# Antibody Fv substitutions against quinol monooxygenase YgiN

The target is quinol monooxygenase YgiN from Fodinibius.

Target sequence: MKNSDLVIMTTAEAKPGKQKTVQQALRDVAKAARSQSGCIEYNVFRSAENPAVTVNFERWGSKEERDTFLASEDVKKFASAVSDGFVESPQPVSYEILEEA

Starting Fv, with heavy (HC) and light (LC) chains each numbered sequentially: VH: QVQLVQSGAEVKKPGASVKVSCKASGYTDKYPQDNWVRQAPGQGLEWMGWIKPNNGNTNYAQKVQGRVTMTADTSTSTAYMDLRSLRSDDTAVYYCARRIRTEEEGYIYVWGQGTTVTVSS VL: DIVMTQTPLSLSVTPGQPASISCKSSQSLTVGDGNPRLYWYLQKPGQPPQLLIYKGSERFSGVPDRFSGSGSGTDFTLKISRVEAEDVGIYYCMQDMGGPVTFGQGTKVEIK

Co-folded model of the target and the binder:
């Protein structure tokens, strides 16, 4: 399949005392992502069971478009704002769409 | 295959508003992006912004931020650009340009025929 | 915003002679080893822009092979190997890196 959408999910856990800072930074970077023409969808969810845990859901038209955003000043600002704010370094994981709605 | 047909020419007075429409027909991408570009007489192309019809997300050029609203009606495949508080330097041809994703070319833009908007006192 | 600078802004060409137009961007239009997000358009008098080149160097369907695009990073060139009367108009480079779309100032091509 050519030109398949890129789907990324990232689970993260904020350190004690860092939830507010991390969650605000996640809102800011999501807004920046949605202003990119290559961003189809960008949502941030917080676990109802453990509010320190968030999941980012990203859908991009291509890897190149996401990589362009990742190199942007908005992402540098995000990285600085969340520096040392996570329990572990969050790892983005790629997914393929199994069934479209 | 995609064709864009825009609404007709408009003559407006300073302070008025104008709403230009752009109707798409033929093949369209699953996630199109509708851009608006204007061209003042004898000038180059100036991007005004885009809207994603599927979710309503927009990105407006700073020069028109606060004066422009872009909307889309997916049931009629029509995009709209509403420019308010018109000034004489808003006199231009207004183009819609739909960015579509193709298998071979990646992203390409299909342009409407243009709509002349004249703002005169 | 990414600034796109075209040179020259005007060209007067003898029919059958080559023409070359430069477009420089204020930042790279390529991420990694991907294709440049750079387009070339021709706007003939009274018409909307028409696509000539996408991905910096690929000719769009129906575009004559006398048109060629080259370049990478921040430096791009459109060449017309033999200018014909139908090639008269204003040529624009355009970038689409995902933020605001920007155009070069345009290069007017005329026949001597």
């Amino acid at each position: 399949m050519k030109n398949s959408d890129l789907v990324i999910m990232t689970t993260a856990e904020a350190k004690p005392g860092k939830q507010k800072t991390v969650q605000q930074a996640l809102r800011d970077v999501a807004k920046a992502a949605r202003s990119q023409s290559g961003c189809i969808e960008y949502n941030v969810f917080r676990s109802a069971e453990n509010p320190a845990v968030t999941v980012n859901f990203e859908r991009w038209g291509s890897k190149e478009e996401r990589d362009t955003f990742l190199a942007s000043e908005d992402v540098k600002k995000f990285a600085s704002a969340v520096s040392d704010g996570f329990v572990e370094s969050p790892q983005p994981v790629s997914y393929e769409i199994l069934e479209e709605a | 295959q995609v064709q864009l047909v825009q609404s007709g020419a408009e003559v407006k007075k300073p302070g008025a508003s104008v709403k230009v429409s752009c109707k798409a027909s033929g093949y369209t991408d699953k996630y199109p992006q509708d851009n608006w570009v204007r061209q003042a007489p004898g000038q180059g192309l100036e991007w005004m912004g885009w809207i994603k019809p599927n979710n309503g997300n927009t990105n407006y050029a700073q020069k028109v931020q606060g004066r422009v609203t872009m909307t889309a009606d997916t049931s009629t495949s029509t995009a709209y650009m509403d420019l308010r508080s018109l000034r004489s330097d808003d006199t231009a041809v207004y183009y819609c340009a739909r960015r579509i994703r193709t298998e071979e070319e990646g992203y390409i833009y299909v342009w409407g025929q243009g709509t002349t908007v004249t703002v005169s006192s | 915003d990414i600034v796109m600078t075209q040179t020259p802004l005007s060209l007067s060409v003898t029919p059958g002679q080559p023409a070359s137009i430069s477009c420089k961007s204020s930042q790279s239009l390529t991420v990694g080893d991907g294709n440049p997000r750079l387009y070339w358009y021709l706007q003939k008098p009274g018409q909307p822009p028409q696509l000539l080149i996408y991905k910096g160097s690929e000719r769009f369907s129906g575009v004559p092979d006398r048109f060629s695009g080259s370049g990478s990073g921040t430096d791009f060139t459109l060449k017309i190997s033999r200018v014909e009367a139908e090639d008269v108009g204003i040529y624009y480079c355009m970038q689409d890196m995902g933020g605001p779309v920007t155009f070069g100032q345009g290069t007017k091509v005329e026949i001597k």

All structures here are computer models, and all binding effects are predicted from them rather than measured.

## The S37 loop and its neighbours

The first design is HC Y31V/HC W50Q/HC T102Y/LC G99N. HC Y31 rests against target I40 and R59 and hydrogen-bonds to R59 (residues without a chain label are always the target's). HC W50 covers S35 through S37, LC G99 grazes Q36, and HC T102 has no consistent partner. In this variant, predicted recognition of the target is far poorer, and no reliable binding pose emerges. Losing the aromatic contacts is a plausible cause, though no single substitution can be blamed. The start remains the running best.

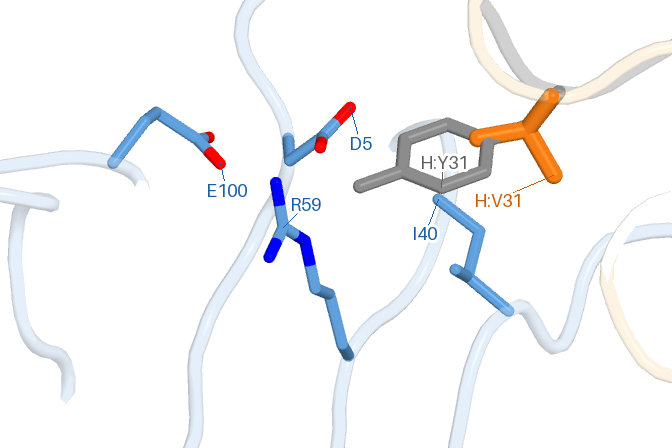
HC Y31V laid onto the earlier pose, with the old side chain gray, the new one orange, and target D5, I40, R59 and E100 blue. The close-ups each come from a single predicted structure, whose polar contacts are dashed; the text goes by what most predictions agree on, which may be fewer bonds.

HC R99F replaces an arginine that lies against S37, hydrogen-bonds to its backbone and side chain, and forms a salt bridge with E65. The Fv is predicted to bind about as tightly, and the arginine stays. Phenylalanine only brushes S37, G38 and E65, but HC Q33 gains a hydrogen bond to S37 and HC K52 trades S37 for the R34 backbone, so neighbours may compensate.

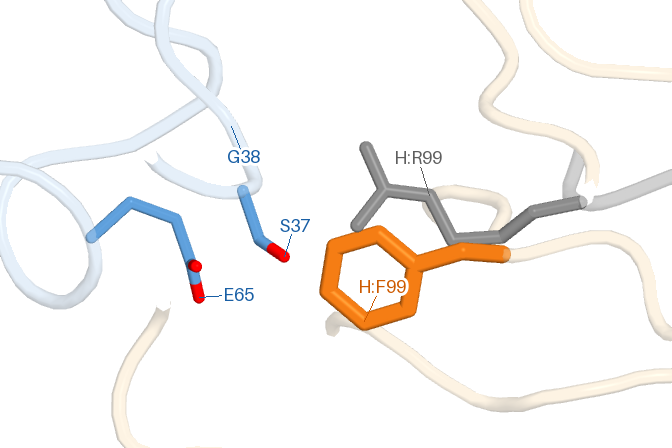
HC R99F with target S37, G38 and E65.

LC G98Q adds a side chain where the Fv hydrogen-bonds to S37, main chain to main chain. Versus the running best, it is predicted to bind far worse, with no convincing docked arrangement. Such a close backbone approach probably leaves little room for a side chain, or needs a conformation that glycine adopts most easily.

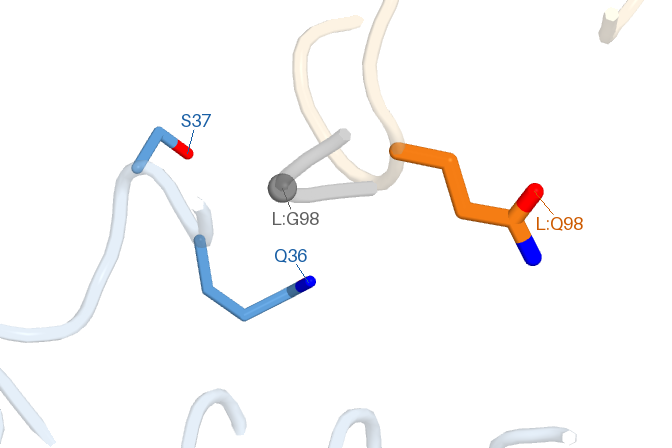
LC G98Q with target Q36 and S37.

Next comes HC K30Y/HC R101I/LC G34H/LC G98H. HC K30 pairs with E100 while sitting near the like-charged R59, and HC R101 pairs with D5 and hydrogen-bonds to the G61 backbone. LC G34 grazes E64, and LC G98 holds the S37 backbone. The computed effect is strongly unfavorable for binding, and the pose is too uncertain to interpret. Replacing LC G98 could be enough, given the glutamine result, so we learn little about the other substitutions.

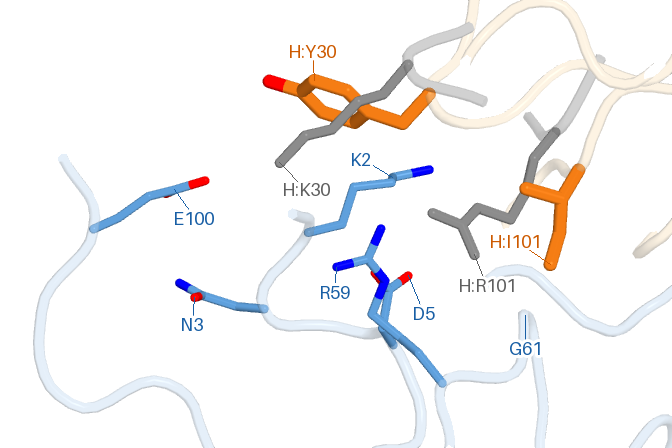
HC R101I/HC K30Y with target K2, N3, D5, R59, G61 and E100.

## The E64–A71 helix and the adjoining surface

LC V31Y puts an aromatic ring in place of the CDR-L1 valine that sits against helix residue T68. The predicted consequence is greatly weakened binding. The Fv finds no dependable pose, perhaps because tyrosine is too bulky to fit between loop and helix.

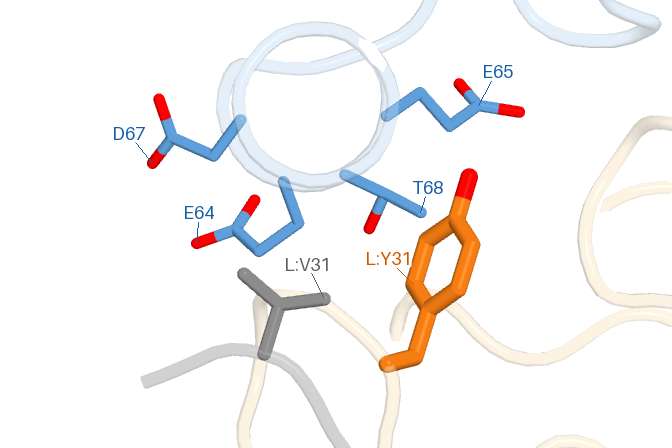
LC V31Y with target E64, E65, D67 and T68.

LC G34H, now on its own, changes the CDR-L1 glycine that only skims E64. In this variant, modelled recognition is far better, and it becomes the running best. Histidine lies against E64 and hydrogen-bonds to D67. LC R37 gains a salt bridge to E64, although HC R99 loses its hydrogen bonds to S37. A polar ring seems well suited to this acidic helix face, offering both a packing surface and a hydrogen-bond donor.

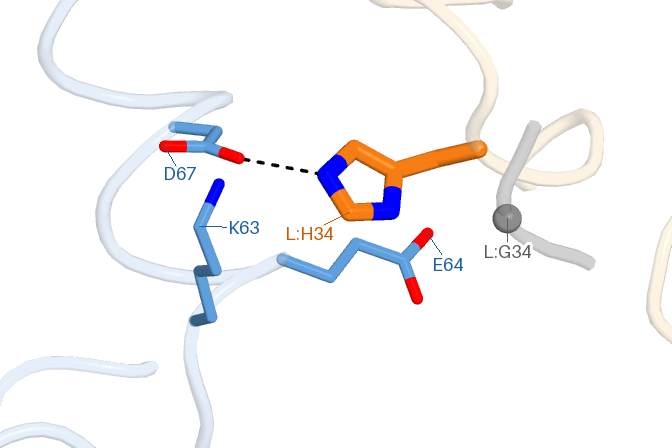
LC G34H with target K63, E64 and D67.

On that background, LC G98T puts a small, branched residue at the glycine whose backbone bonds to S37. The Fv is expected to bind far less tightly, and it cannot be placed with confidence. Even a modest side chain apparently disturbs the approach to this loop.

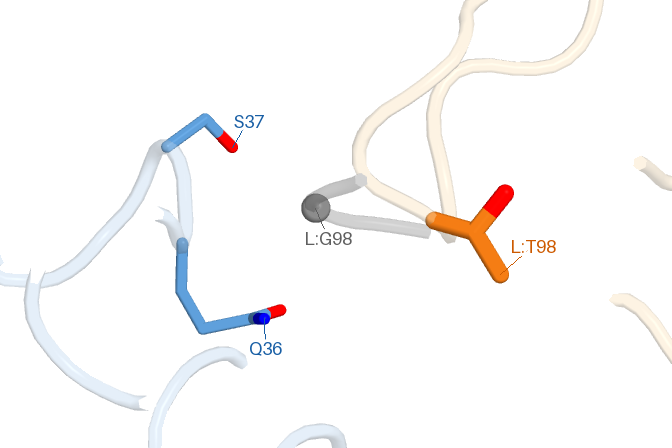
LC G98T with target Q36 and S37.

HC N57D makes an acid of a CDR-H2 asparagine in glancing contact with R34. Against the running best, it is predicted to bind about equally well and is not kept. Aspartate also just skims R34 and forms no salt bridge, so proximity to an opposite charge seems insufficient. Elsewhere, HC K52 gains a bond to the R34 backbone and HC Y31 loses its packing against R59.

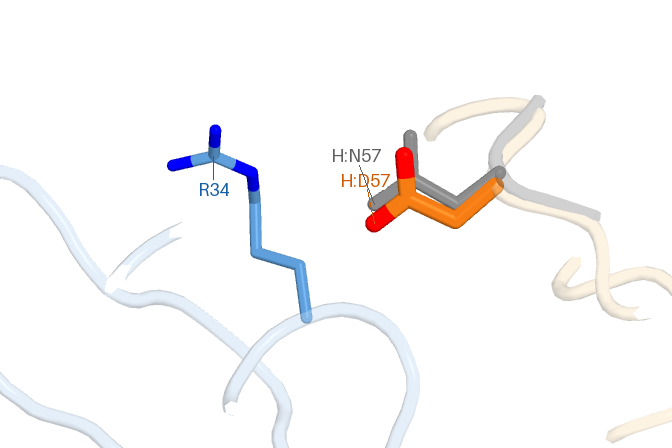
HC N57D with target R34.

HC Y107V shrinks a CDR-H3 tyrosine that leans on E65. The computed effect is favorable for binding, and the substitution joins LC G34H in the running best. Valine hardly reaches E65, but HC R101 now forms a salt bridge with it and settles against G61, while HC Y31 loses its packing against R59. Removing the ring may give the arginine access to the glutamate, making the benefit indirect.

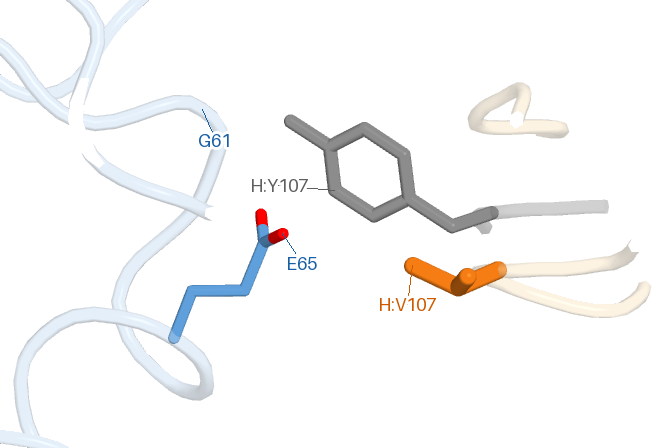
HC Y107V with target G61 and E65.

HC N55M lengthens a CDR-H2 residue that brushes strand residue I40. The predicted consequence is preserved binding, and the running best stands. Methionine makes only marginal contact with I40 and E41, probably burying too little surface to matter.

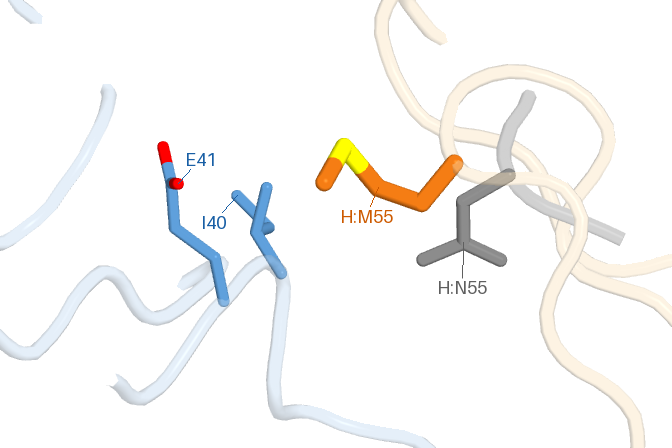
HC N55M with target I40 and E41.

LC M97N replaces the CDR-L3 methionine resting on T68. Predicted recognition is poorer in this variant. Asparagine still lies against T68, so the contacts alone do not explain the drop. A short amide may cover the threonine methyl group less well and cost more to strip of water.

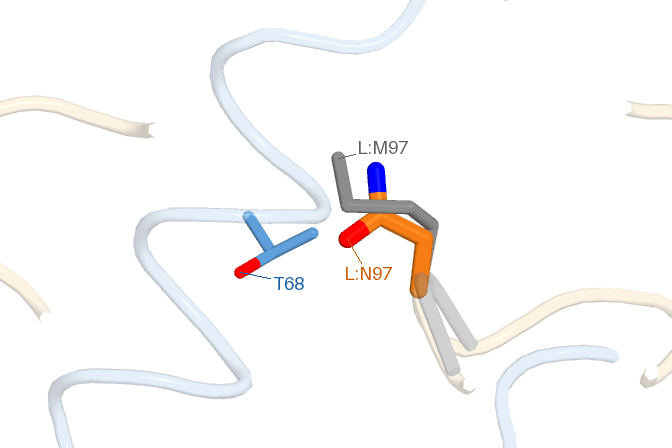
LC M97N with target T68.

## Across the loop, strands and helix

HC W50S/HC R101S/HC E103L/LC R37Y spans the interface. HC W50 contacts S35, HC R101 meets G61 and pairs with E65, HC E103 touches M1, and LC R37 pairs with E64. The combination is expected to leave the Fv binding far less tightly, and it gives no trustworthy pose. Losing the arginines facing the acidic helix along with the tryptophan is a likely explanation, but their shares cannot be separated.

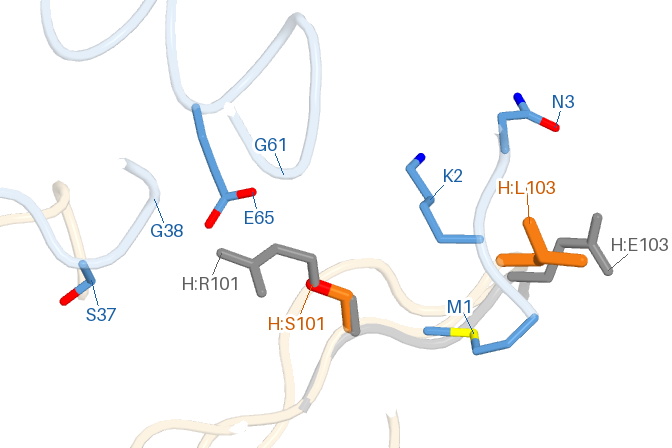
HC R101S/HC E103L laid onto the earlier pose, with target M1, K2, N3, S37, G38, G61 and E65.

The next design is HC Q33V/HC K52S/HC N54Y/LC P100K. HC Q33 and HC K52 both lie against S37, the former hydrogen-bonding to it and the latter to the backbone of Q36 and C39. HC N54 and LC P100 have no regular target partner. Versus the running best, this design is predicted to bind better, and all four substitutions are carried forward.

HC Y54 now covers I40 and hydrogen-bonds to R59. HC V33 keeps the packing against S37, HC W50 spreads over Q36 and S37, and neither HC S52 nor LC K100 makes lasting contact. Tyrosine plausibly suits the strand patch, with a ring for isoleucine and a hydroxyl for arginine, but the gain belongs to the set.

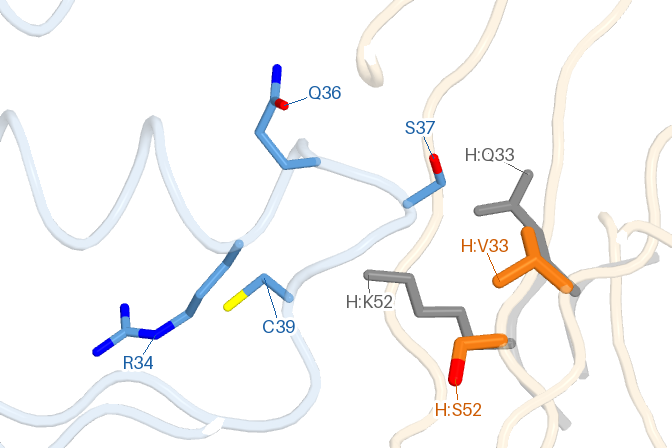
HC K52S/HC Q33V with target R34, Q36, S37 and C39.

HC Y31K/HC N55P/HC R99W/LC R37K follows. HC Y31 here hydrogen-bonds to D5 and R59 and rests against D5 and I40, while HC N55 bonds to the I40 backbone. HC R99 engages S37 and E65, and LC R37 engages E64 and T68. The modelled effect is strongly unfavorable for binding.

HC K31 pairs with D5 but brings positive charge close to R59. HC P55 merely grazes I40, and HC W99 lies against E65 without the salt bridge or the S37 contacts. LC K37 keeps the bridge to E64, while HC N57 loses a bond to the R34 backbone. Lost hydrogen bonds and added repulsion together probably outweigh the new ion pair.

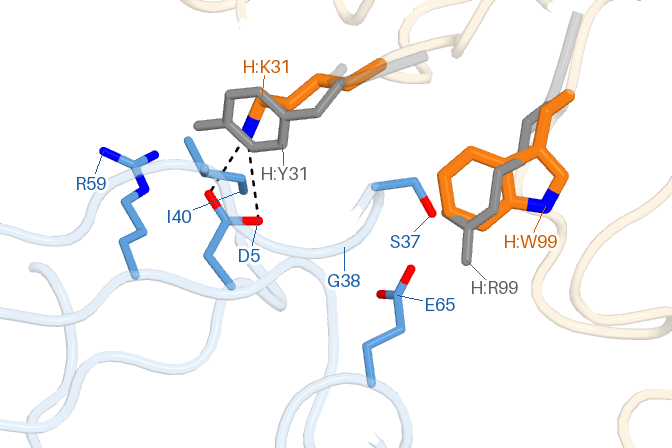
HC Y31K/HC R99W with target D5, S37, G38, I40, R59 and E65.

## The light-chain flank and the target's N terminus

LC V31L enlarges a valine that now nestles against D67, T68 and A71. The expected consequence is weakened binding. Leucine keeps T68 and A71 but loses D67, and LC R37 switches from packing against T68 to hydrogen-bonding with it. Together with the tyrosine result, this suggests a site shaped for a compact side chain.

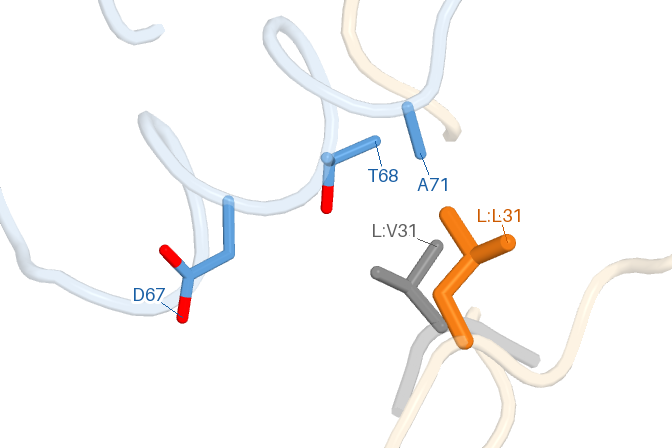
LC V31L with target D67, T68 and A71.

HC K30E reverses the charge of the lysine near R59. In this variant, predicted recognition is essentially unchanged, so the lysine is retained. Glutamate lies against target K2 rather than pairing with R59, and HC N57 gains contact with R34. The apparent repulsion at this edge probably costs little.

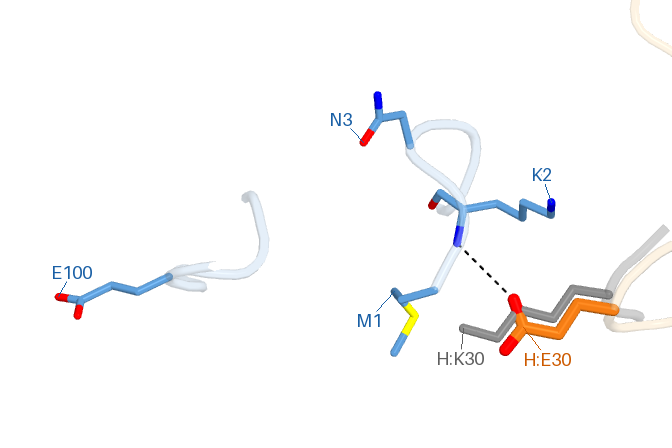
HC K30E with target M1, K2, N3 and E100.

LC H34S/LC N35D/LC R37F/LC G98F alters the light chain alone. LC H34 holds E64 and D67, LC N35 skims E64, LC R37 pairs with E64 and touches T68, and LC G98 bonds to S37. The Fv is predicted to bind less tightly, and the running best stands.

LC S34 loses D67, LC D35 puts negative charge beside E64, and LC F37 touches E64 and T68 without a salt bridge. LC F98 reaches T68 and S72, and its backbone, like that of LC G99, now bonds to Q36. A side chain at LC 98 can therefore be accommodated in this combination, but without the original bonds to S37. The heavy chain also loses the HC Y54 bond to R59 and the HC N57 bond to R34, so the decline may have several causes.

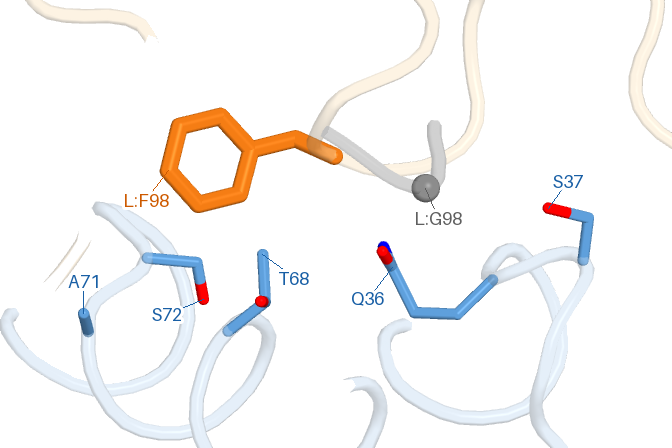
LC G98F with target Q36, S37, T68, A71 and S72.

## The interface as a whole

The best design carries HC Q33V/K52S/N54Y/Y107V and LC G34H/P100K. It is predicted to bind far better than the start, with a confidently modelled interface.

Its sequence: VH: QVQLVQSGAEVKKPGASVKVSCKASGYTDKYPVDNWVRQAPGQGLEWMGWISPYNGNTNYAQKVQGRVTMTADTSTSTAYMDLRSLRSDDTAVYYCARRIRTEEEGVIYVWGQGTTVTVSS VL: DIVMTQTPLSLSVTPGQPASISCKSSQSLTVGDHNPRLYWYLQKPGQPPQLLIYKGSERFSGVPDRFSGSGSGTDFTLKISRVEAEDVGIYYCMQDMGGKVTFGQGTKVEIK

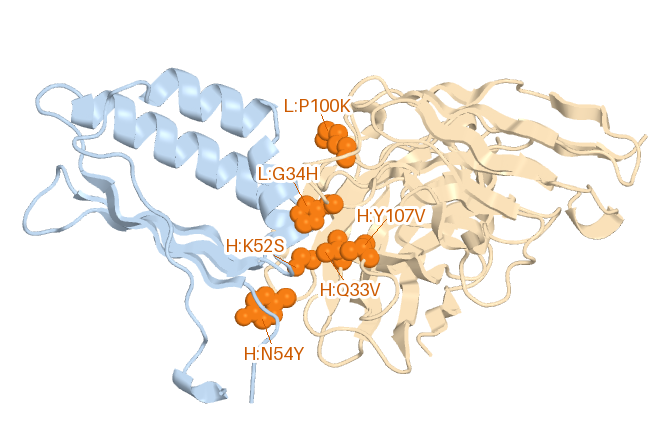
The whole final complex, with the target pale blue, the Fv pale orange and side chains that differ from the start as orange spheres.

At the S37 loop, the predictions favor a close backbone approach by glycine at LC 98, and every design replacing it fares worse. HC W50, HC V33 and HC R99 also surround this loop, although phenylalanine is tolerated at HC 99 in the starting design. Asparagines at HC 55, 57 and 59 bond to nearby target backbone.

On the acidic helix, they favor a polar ring at LC 34, where histidine gives the clearest gain from a single substitution. The best model pairs E64 with LC R37 and E65 with HC R99 and HC R101, apparently helped by a small residue at HC 107. Around T68, compact valine at LC 31 and nonpolar methionine at LC 97 are preferred. Over I40 and R59, the favored design uses tyrosines at HC 31 and 54, though the evidence comes only from combined substitutions.

The predictions argue against extra bulk at LC 31 or LC 98 and against a short amide at LC 97. More tentatively, they disfavor removing several aromatic or arginine contacts at once, or placing a positive charge at HC 31 or a negative one at LC 35.